Scientist: Which surface does this 74-residue minibinder cover on its target, an anti-sigma factor antagonist from Nonomuraea?

The target is: MARLVIDMERHGDVDVVRLTGELDMSSKHLLTTALAGPLAAERPRIVLDMAGLRFCDSSGLWQLIDSQRRAESRGGGLRLAGVRGVLARLLTITQLVDQFPPYGSLEDACHWSSLR

The starting binder is: MEKKERAIELIKRLIKRYGDYPPHFGIIKNALNYLLTDDDPDDDDLELIAAFVVRGFADTEEMKEEYKKVMEDD

Folding the sequences together gives this model.
């Protein structure tokens, strides 16, 4: 069984990337590859659906931070949906809840209601 | 040593071994600060932090042994 499975969808102008399993040193390259296209877009709008994520190590968490920075540098953003369990606890422990504010649902995270 | 002290020692050894190199150094430092300022983290948090930190580096026998020390009962 693959340690991390990634599924890609497009919801309007938003790229939804679903992670199932564990995001860590051995699996994070799968996410790097999956995000290459979305991050190359003009003003990327990326939502990572984390509801199926069971674990994240320090290298995986850094990748989330780096990907968000890269999206923002192009005028876009990266949001996390479905943050719960272990990931929610890790964001608290590492003081990253402000960086990755909670969205109540995948639909809420995909609602890029701000103008352009 | 108590489990909290073993988790702190694990993180200190990782920082000493890798220095300023890994780009995720800051989030590991935040986890250490959490342990140093929380009065009584439970065992689940200690074990989670140990796994979070160790698995973010190359999987060496040295790191596996340090991780096992944290997971041992007091």
């Amino acid at each position: 069984m693959a340690r991390l499975v990634i599924d890609m969808e497009r919801h309007g102008d938003v790229d939804v990337v679903r992670l199932t399993g564990e995001l860590d040193m051995s699996s994070k390259h799968l996410l790097t590859t999956a995000l290459a296209g979305p991050l190359a877009a003009e003003r990327p709008r990326i939502v990572l659906d984390m509801a199926g994520l069971r674990f994240c190590d320090s290298s995986g968490l850094w990748q989330l931070i780096d990907s968000q920075r890269r999206a923002e540098s192009r005028g876009g953003g990266l949001r996390l949906a479905g943050v719960r369990g272990v990931l929610a606890r890790l964001l608290t422990i590492t003081q990253l809840v402000d960086q990755f504010p909670p969205y109540g649902s995948l639909e809420d995270a995909c609602h890029w209601s701000s103008l352009r | 040593m108590e489990k909290k002290e073993r988790a702190i020692e694990l993180i200190k050894r990782l920082i000493k071994r890798y220095g300023d190199y890994p780009p995720h150094f800051g989030i590991i430092k935040n986890a250490l600060n959490y342990l140093l300022t929380d009065d009584d983290p439970d065992d689940d948090d200690l074990e989670l932090i140990a796994a979070f930190v160790v698995r973010g580096f190359a999987d060496t026998e040295e790191m596996k042994e340090e991780y096992k020390k944290v997971m041992e009962d007091d």

Colleague: It covers a largely hydrophobic patch formed by target F55, L61, W62, V86, L90 and I93, bordered by polar and charged groups. Binder F52 sits in the middle, with L48 and I27 on either side. The structures and binding effects are a model's presumably reasonable guesses, and none is measured.

Scientist: Would the P23E, I27H, F52I variant be predicted to bind better or worse than the start?

Colleague: Far worse, and the model finds no reliable placement for it. Originally, binder P23 and I27 lie against target W62, while F52 reaches target L61 and L90. Adding polarity and removing the central ring probably undermines that packing, though no single swap can be blamed.

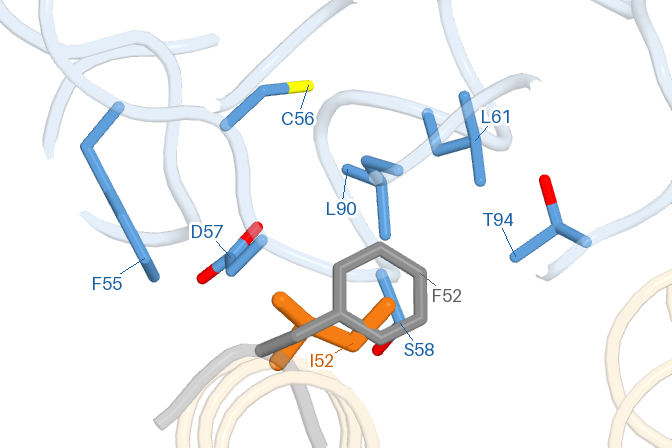
F52I near target S58, L61 and L90, with the old side chain gray, the new one orange and target residues blue. Only one of the repeated predictions is pictured each time, with dashes for its possible hydrogen bonds; the description keeps to bonds found in a majority of the models.

Scientist: Would I27L alone make predicted binding weaker or stronger?

Colleague: Probably neither; roughly equal. On the binder's second helix, leucine keeps target L61 and W62 and trades S58 for I65. A similar hydrophobic side chain seems to serve equally well, so the start remains the current lead.

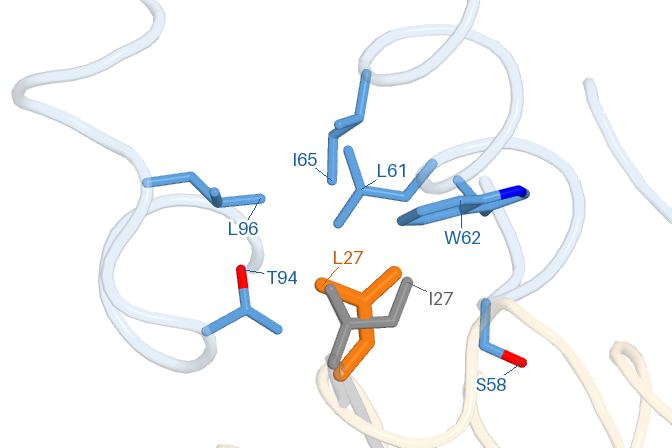
I27L beside target S58, L61, W62 and I65.

Scientist: Do I27L, I28V and A31S together make a weaker binder in the model?

Colleague: Not weaker, just equivalent. Binder L27 adds target I65 and T94, the shorter V28 loses target S58, and S31 only grazes the surface. These conservative swaps appear tolerated, but none is kept.

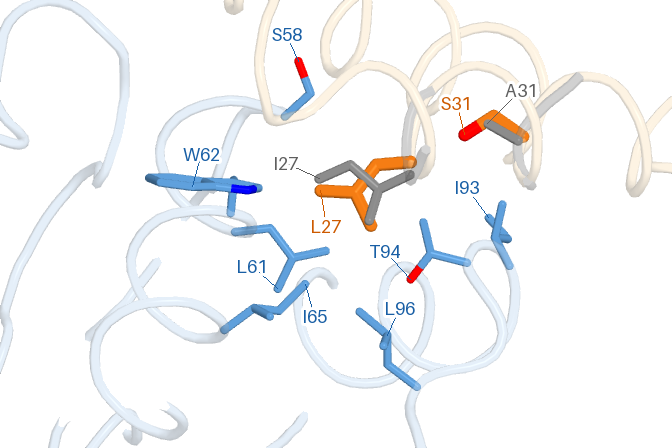
I27L and A31S with target W62, I65, I93 and T94.

Scientist: Would F52W be a step backward?

Colleague: Yes, predicted binding worsens greatly, with no convincing complex. Phenylalanine on the binder's third helix fits among target D57, S58, L61, L90 and T94, while its backbone hydrogen-bonds to S58. Tryptophan is also aromatic, but presumably too bulky for that space.

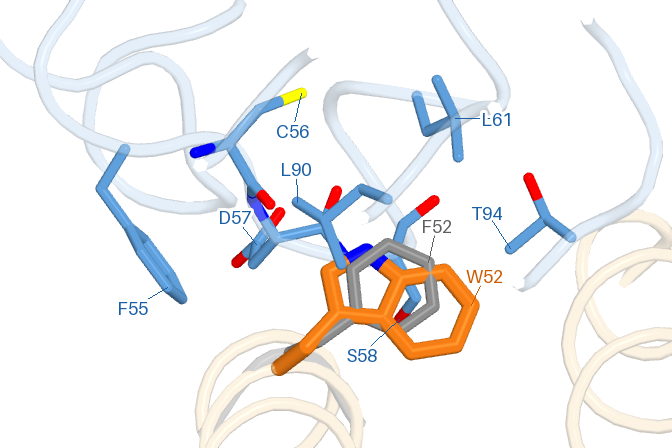
F52W among target D57, S58, L61, L90 and T94.

Scientist: Is I49R expected to bind better or worse than the current lead?

Colleague: Far worse, and its position on the target becomes uncertain. Binder I49 rests against target I93, an oily pairing that a long, charged arginine probably cannot reproduce.

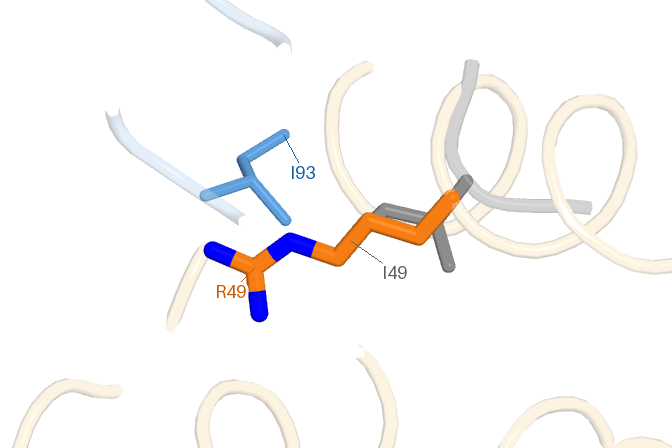
I49R next to target I93.

Scientist: Would L48A bind more weakly or more strongly in the model?

Colleague: Much more weakly, most likely. Binder L48 spans target F55, V86, R89 and L90, whereas alanine only brushes V86 and L90. The leucine's bulk seems necessary to fill this part of the interface.

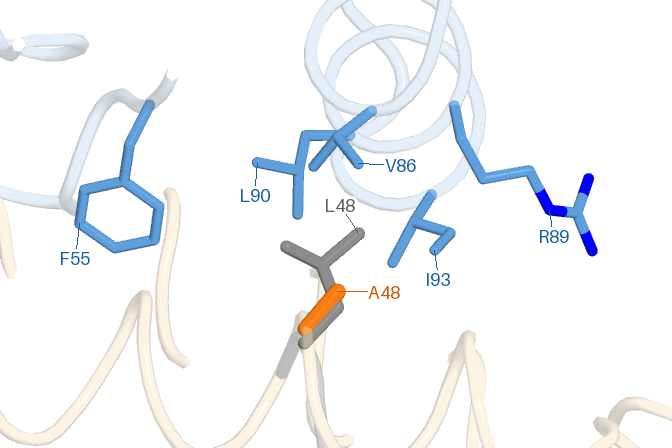
L48A facing target F55, V86, R89 and L90.

Scientist: I wonder whether Y18A, H24L and D44E weaken predicted binding.

Colleague: Yes, they do. H24, in a binder loop, touches target S58, S59 and W62, and leucine loses W62. Binder I27 and I28 also leave target S58, though I27 gains I65. Binder positions 18 and 44 make no lasting contact, so H24L is the likeliest cause, without being isolated here.

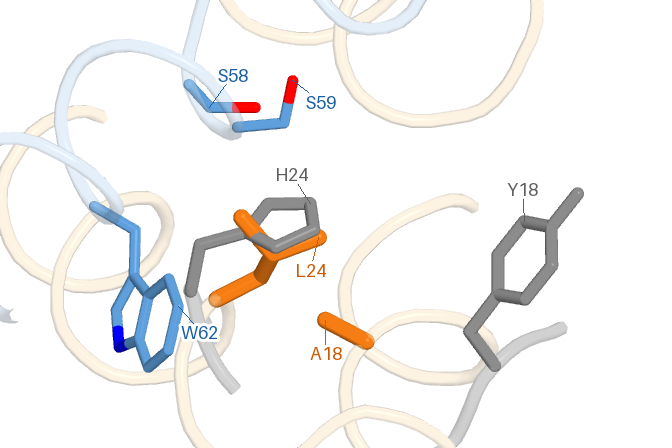
H24L and Y18A with target S58, S59 and W62.

Scientist: Would H24L with I27L and A51S be a step backward?

Colleague: Yes, modelled binding worsens. Binder L24 keeps the histidine's neighbors, and S51 still meets target F55. Binder L27 trades target S58 for I65, and I28 loses S58 too. Since I27L alone is neutral, suspicion falls on the other swaps or the combination.

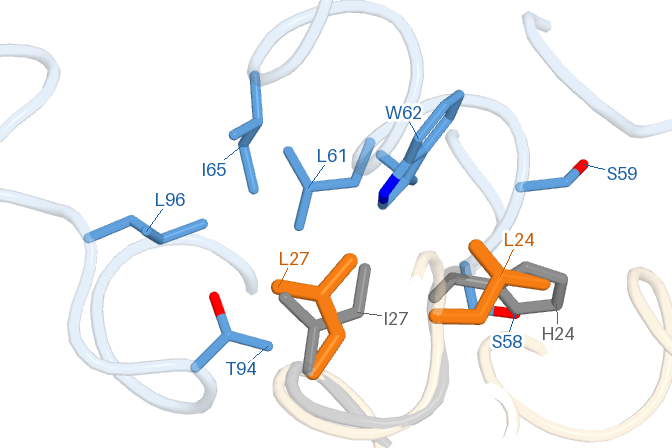
I27L and H24L beside target S58, S59, W62 and I65.

Scientist: Would H24V, F52H and R55V fare better or worse?

Colleague: Far worse in the prediction, with no dependable binding arrangement. The central binder F52 becomes smaller and more polar, H24 loses its ring, and valine cannot form R55's salt bridges to target E22 and D24. Any of these could contribute.

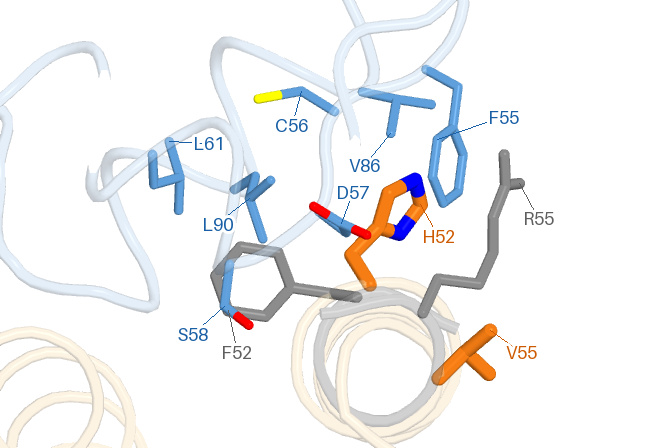
F52H and R55V near target F55, D57, L61 and L90.

Scientist: Would D20E, N30R and D45T make computed binding weaker or stronger?

Colleague: Stronger, most likely, and this variant becomes the current lead. Binder N30 hydrogen-bonds to the backbone of target T94, and the longer arginine reaches that of Q95 as well. Binder T45 replaces a salt bridge to target R89 with a hydrogen bond, while Y34 loses its own bond to R89. Binder I27 gains target I65, and E20 makes no steady contact. The arginine's reach is a plausible explanation, but the three swaps share the result.

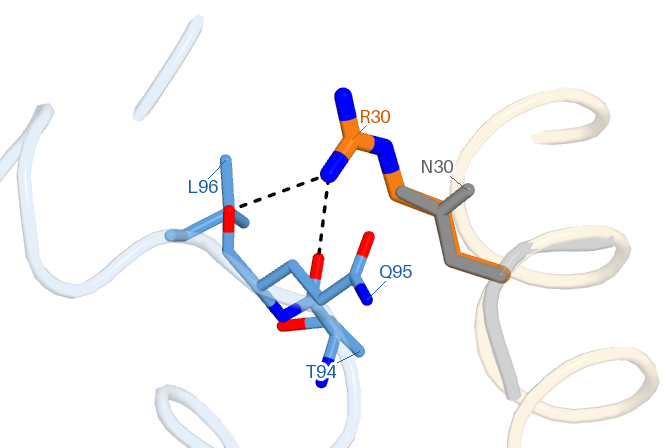
N30R alongside target T94, Q95 and L96.

Scientist: Does A58P make this a weaker binder in the model?

Colleague: Not weaker; stronger, in fact, so it joins the current lead. Alanine in this binder loop has no regular partner, and proline only skims target M25. That contact explains little, though proline might help by stiffening the loop after the third helix.

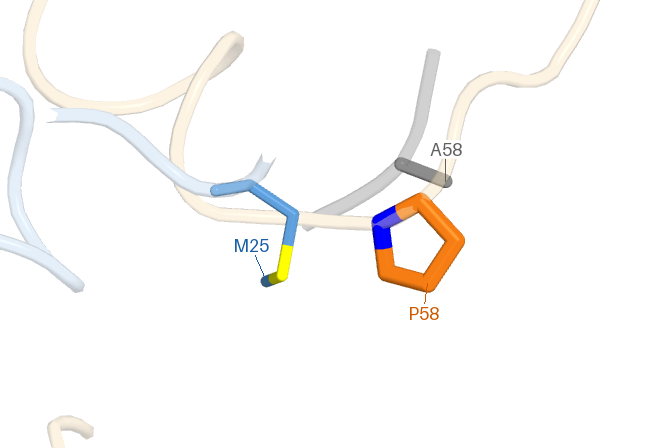
A58P near target M25.

Scientist: Would H24L by itself be a step backward now?

Colleague: Yes, predicted binding worsens, although leucine still touches target S58, S59 and W62. The difference may be chemical: histidine's flat, polar ring could suit two serines and a tryptophan better than a branched hydrocarbon does.

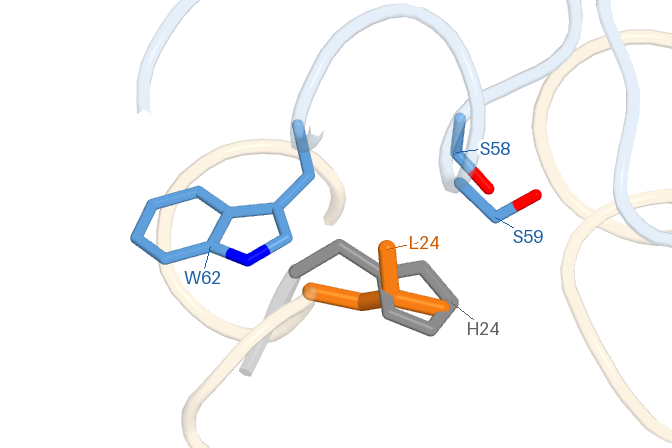
H24L against target S58, S59 and W62.

Scientist: Is the L48E, R55F, F57Y variant expected to bind better or worse?

Colleague: Worse than the current lead. Binder E48 gains a salt bridge to target R89 but gives up target F55 and L90. Phenylalanine at binder position 55 forfeits the bridges to target E22 and D24, and Y57 hardly reaches target M25. Binder R30, T45 and G56 lose hydrogen bonding, while H24 gains some with target S58. The new polar contacts apparently cannot cover the losses.

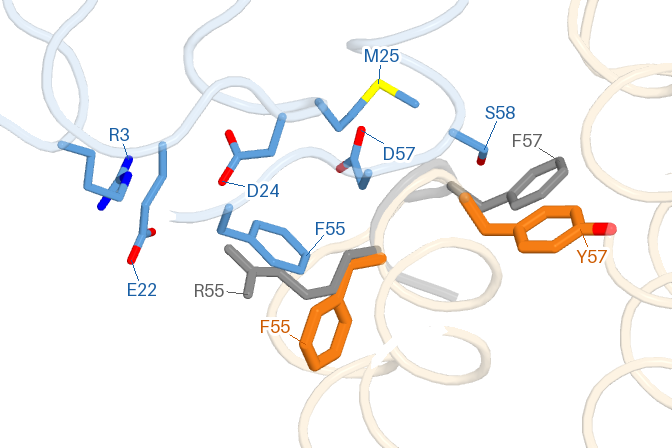
R55F and F57Y with target E22, D24, M25 and F55.

Scientist: Would L46I weaken or strengthen predicted binding?

Colleague: Probably neither. Neither side chain at this spot on the third helix steadily engages the target. Elsewhere, binder I28 gains target S58, while binder I27 and R30 lose target I65 and Q95 respectively. The swap is not kept.

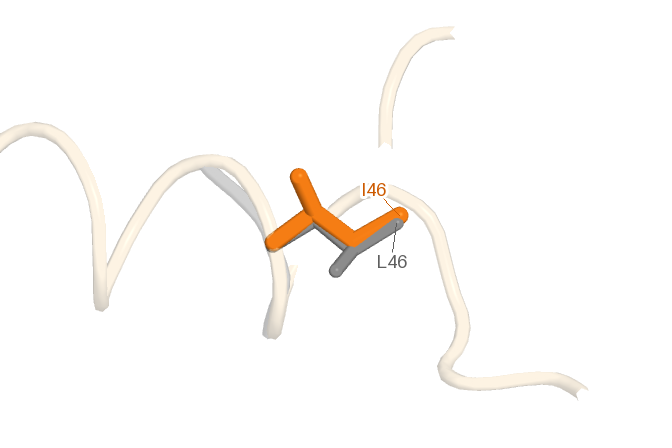
L46I, with no target residue close enough to be drawn.

Scientist: I wonder whether R30Q, Y34F and V53S make a weaker binder in the model.

Colleague: Just an equivalent one, so the current lead stays. Binder Q30 touches target T94 without the backbone hydrogen bonds, F34 still meets target I93, and S53 remains marginal at target S58. Nearby packing shifts, and binder G56 loses its bond to target D57. This cautions against treating the arginine's hydrogen bonds as essential.

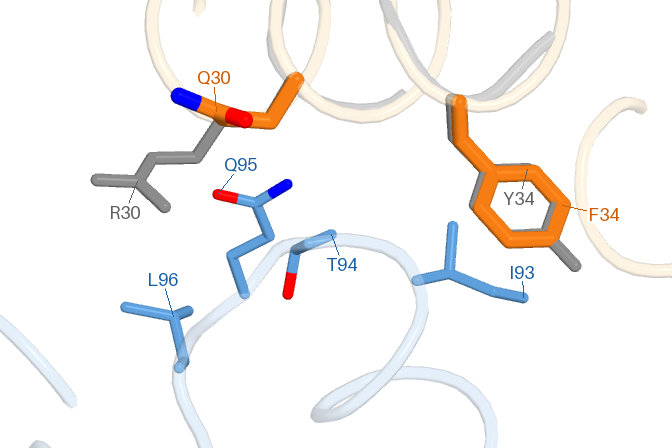
R30Q and Y34F beside target I93, T94 and Q95.

Scientist: Would P23L, R30K and Y34K be a step backward?

Colleague: Yes, a large one for predicted binding. The new side chains still touch target W62, T94 and I93 respectively, but binder K30 lacks the backbone bonds and L48 loses target V86. Glutamine also lacks those bonds in a variant that holds level, so they hardly explain the drop. Losing proline's rigidity or placing lysine against hydrophobic I93 may matter more.

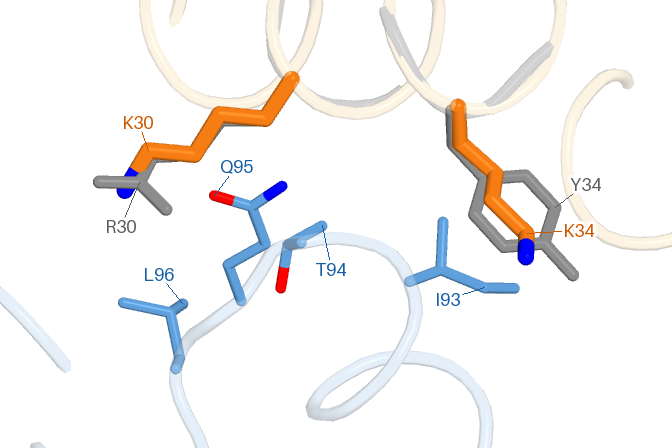
R30K and Y34K beside target I93, T94 and Q95.

Scientist: Would H24L with P41L and E61K be predicted to bind better or worse?

Colleague: Worse. Binder L24 keeps only target S58, losing S59 and W62, and binder I27 slips off S58. Binder positions 41 and 61 have no stable contact before or after. The decline is consistent with H24L alone.

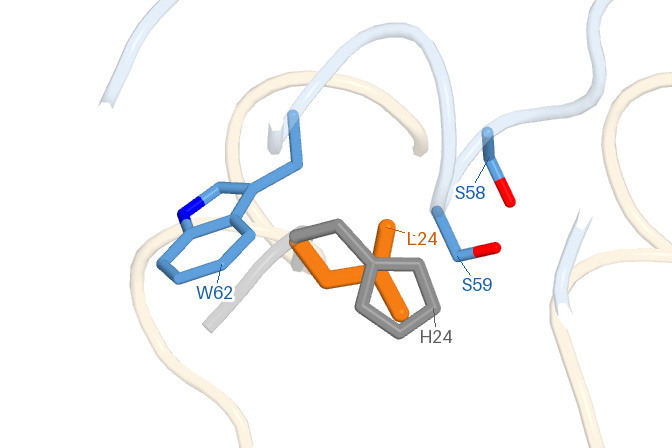
H24L with target S58, S59 and W62.

Scientist: Would G56R make modelled binding weaker or stronger?

Colleague: Weaker, most likely. Arginine keeps the backbone bond to target D57 and adds contact with target M25 and S59. However, target S58 loses its contact with binder H24 and a hydrogen bond from the backbone of binder F52. Glycine probably allows a close approach that a large side chain disturbs.

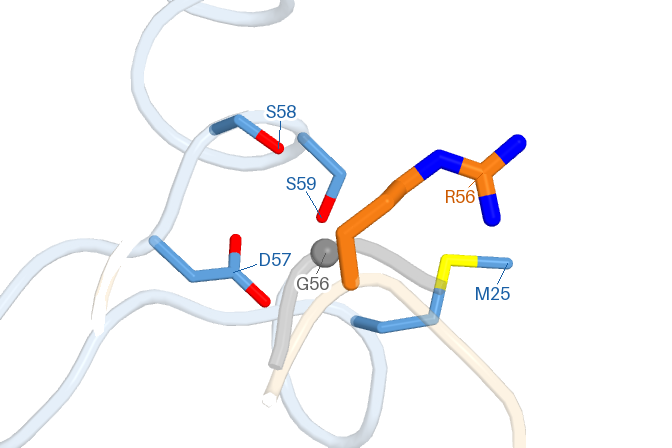
G56R among target M25, D57, S58 and S59.

Scientist: Do A31T, I49M and F52K weaken predicted binding?

Colleague: Yes, severely, and no trustworthy complex emerges. Binder A31 has no steady partner, I49 meets target I93, and F52 nestles against target L61 and L90. Burying lysine's charge there is the most plausible problem, although the swaps are not separated.

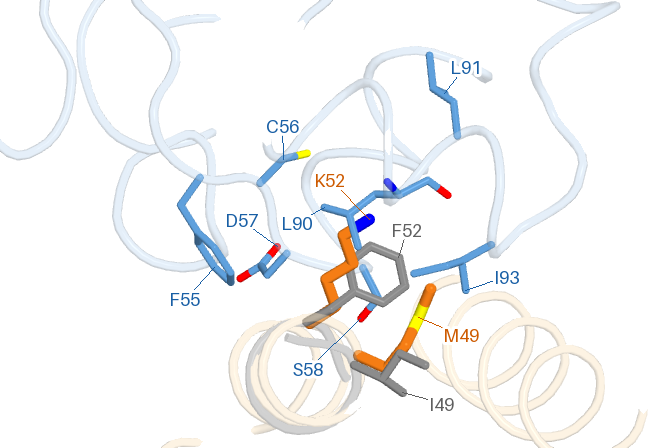
F52K and I49M, laid onto the earlier design's pose, near target F55, S58, L90 and I93.

Scientist: Which design comes out best overall?

Colleague: The one carrying D20E, N30R, D45T and A58P. It is predicted to bind far better than the start, with a confidently modelled interface.

Its sequence is: MEKKERAIELIKRLIKRYGEYPPHFGIIKRALNYLLTDDDPDDDTLELIAAFVVRGFPDTEEMKEEYKKVMEDD

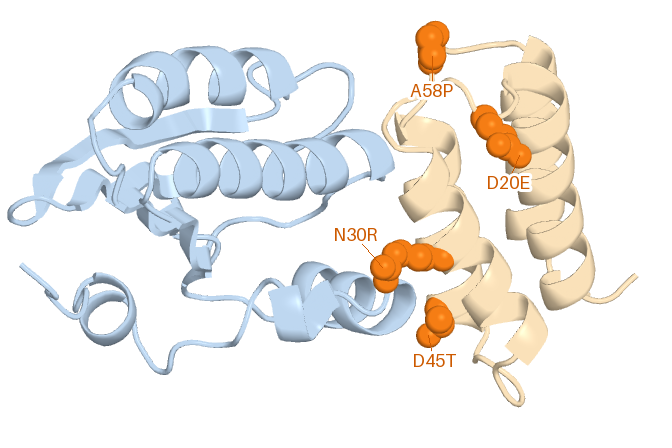
The final complex, with the target pale blue, the binder pale orange and side chains that differ from the start as orange spheres.

Scientist: What does this target want from a binder?

Colleague: The predictions favor a closely fitted hydrophobic center: phenylalanine at binder position 52 against target L61 and L90, leucine at 48 across target F55 and V86, and isoleucine at 49 on target I93. Binder position 27 accepts isoleucine or leucine. Beside target S58, histidine is preferred to leucine at binder position 24, and glycine to arginine at 56.

Around that center, they favor binder P58, and R30 and T45 as a set with E20, though R30 appears replaceable. Keeping binder P23, an aromatic ring at 34, and R55 opposite target E22 and D24 looks prudent, on evidence from combined swaps only. They argue against enlarging binder F52, shrinking L48 or putting charge into the hydrophobic center, and against adding contacts at the expense of the existing fit.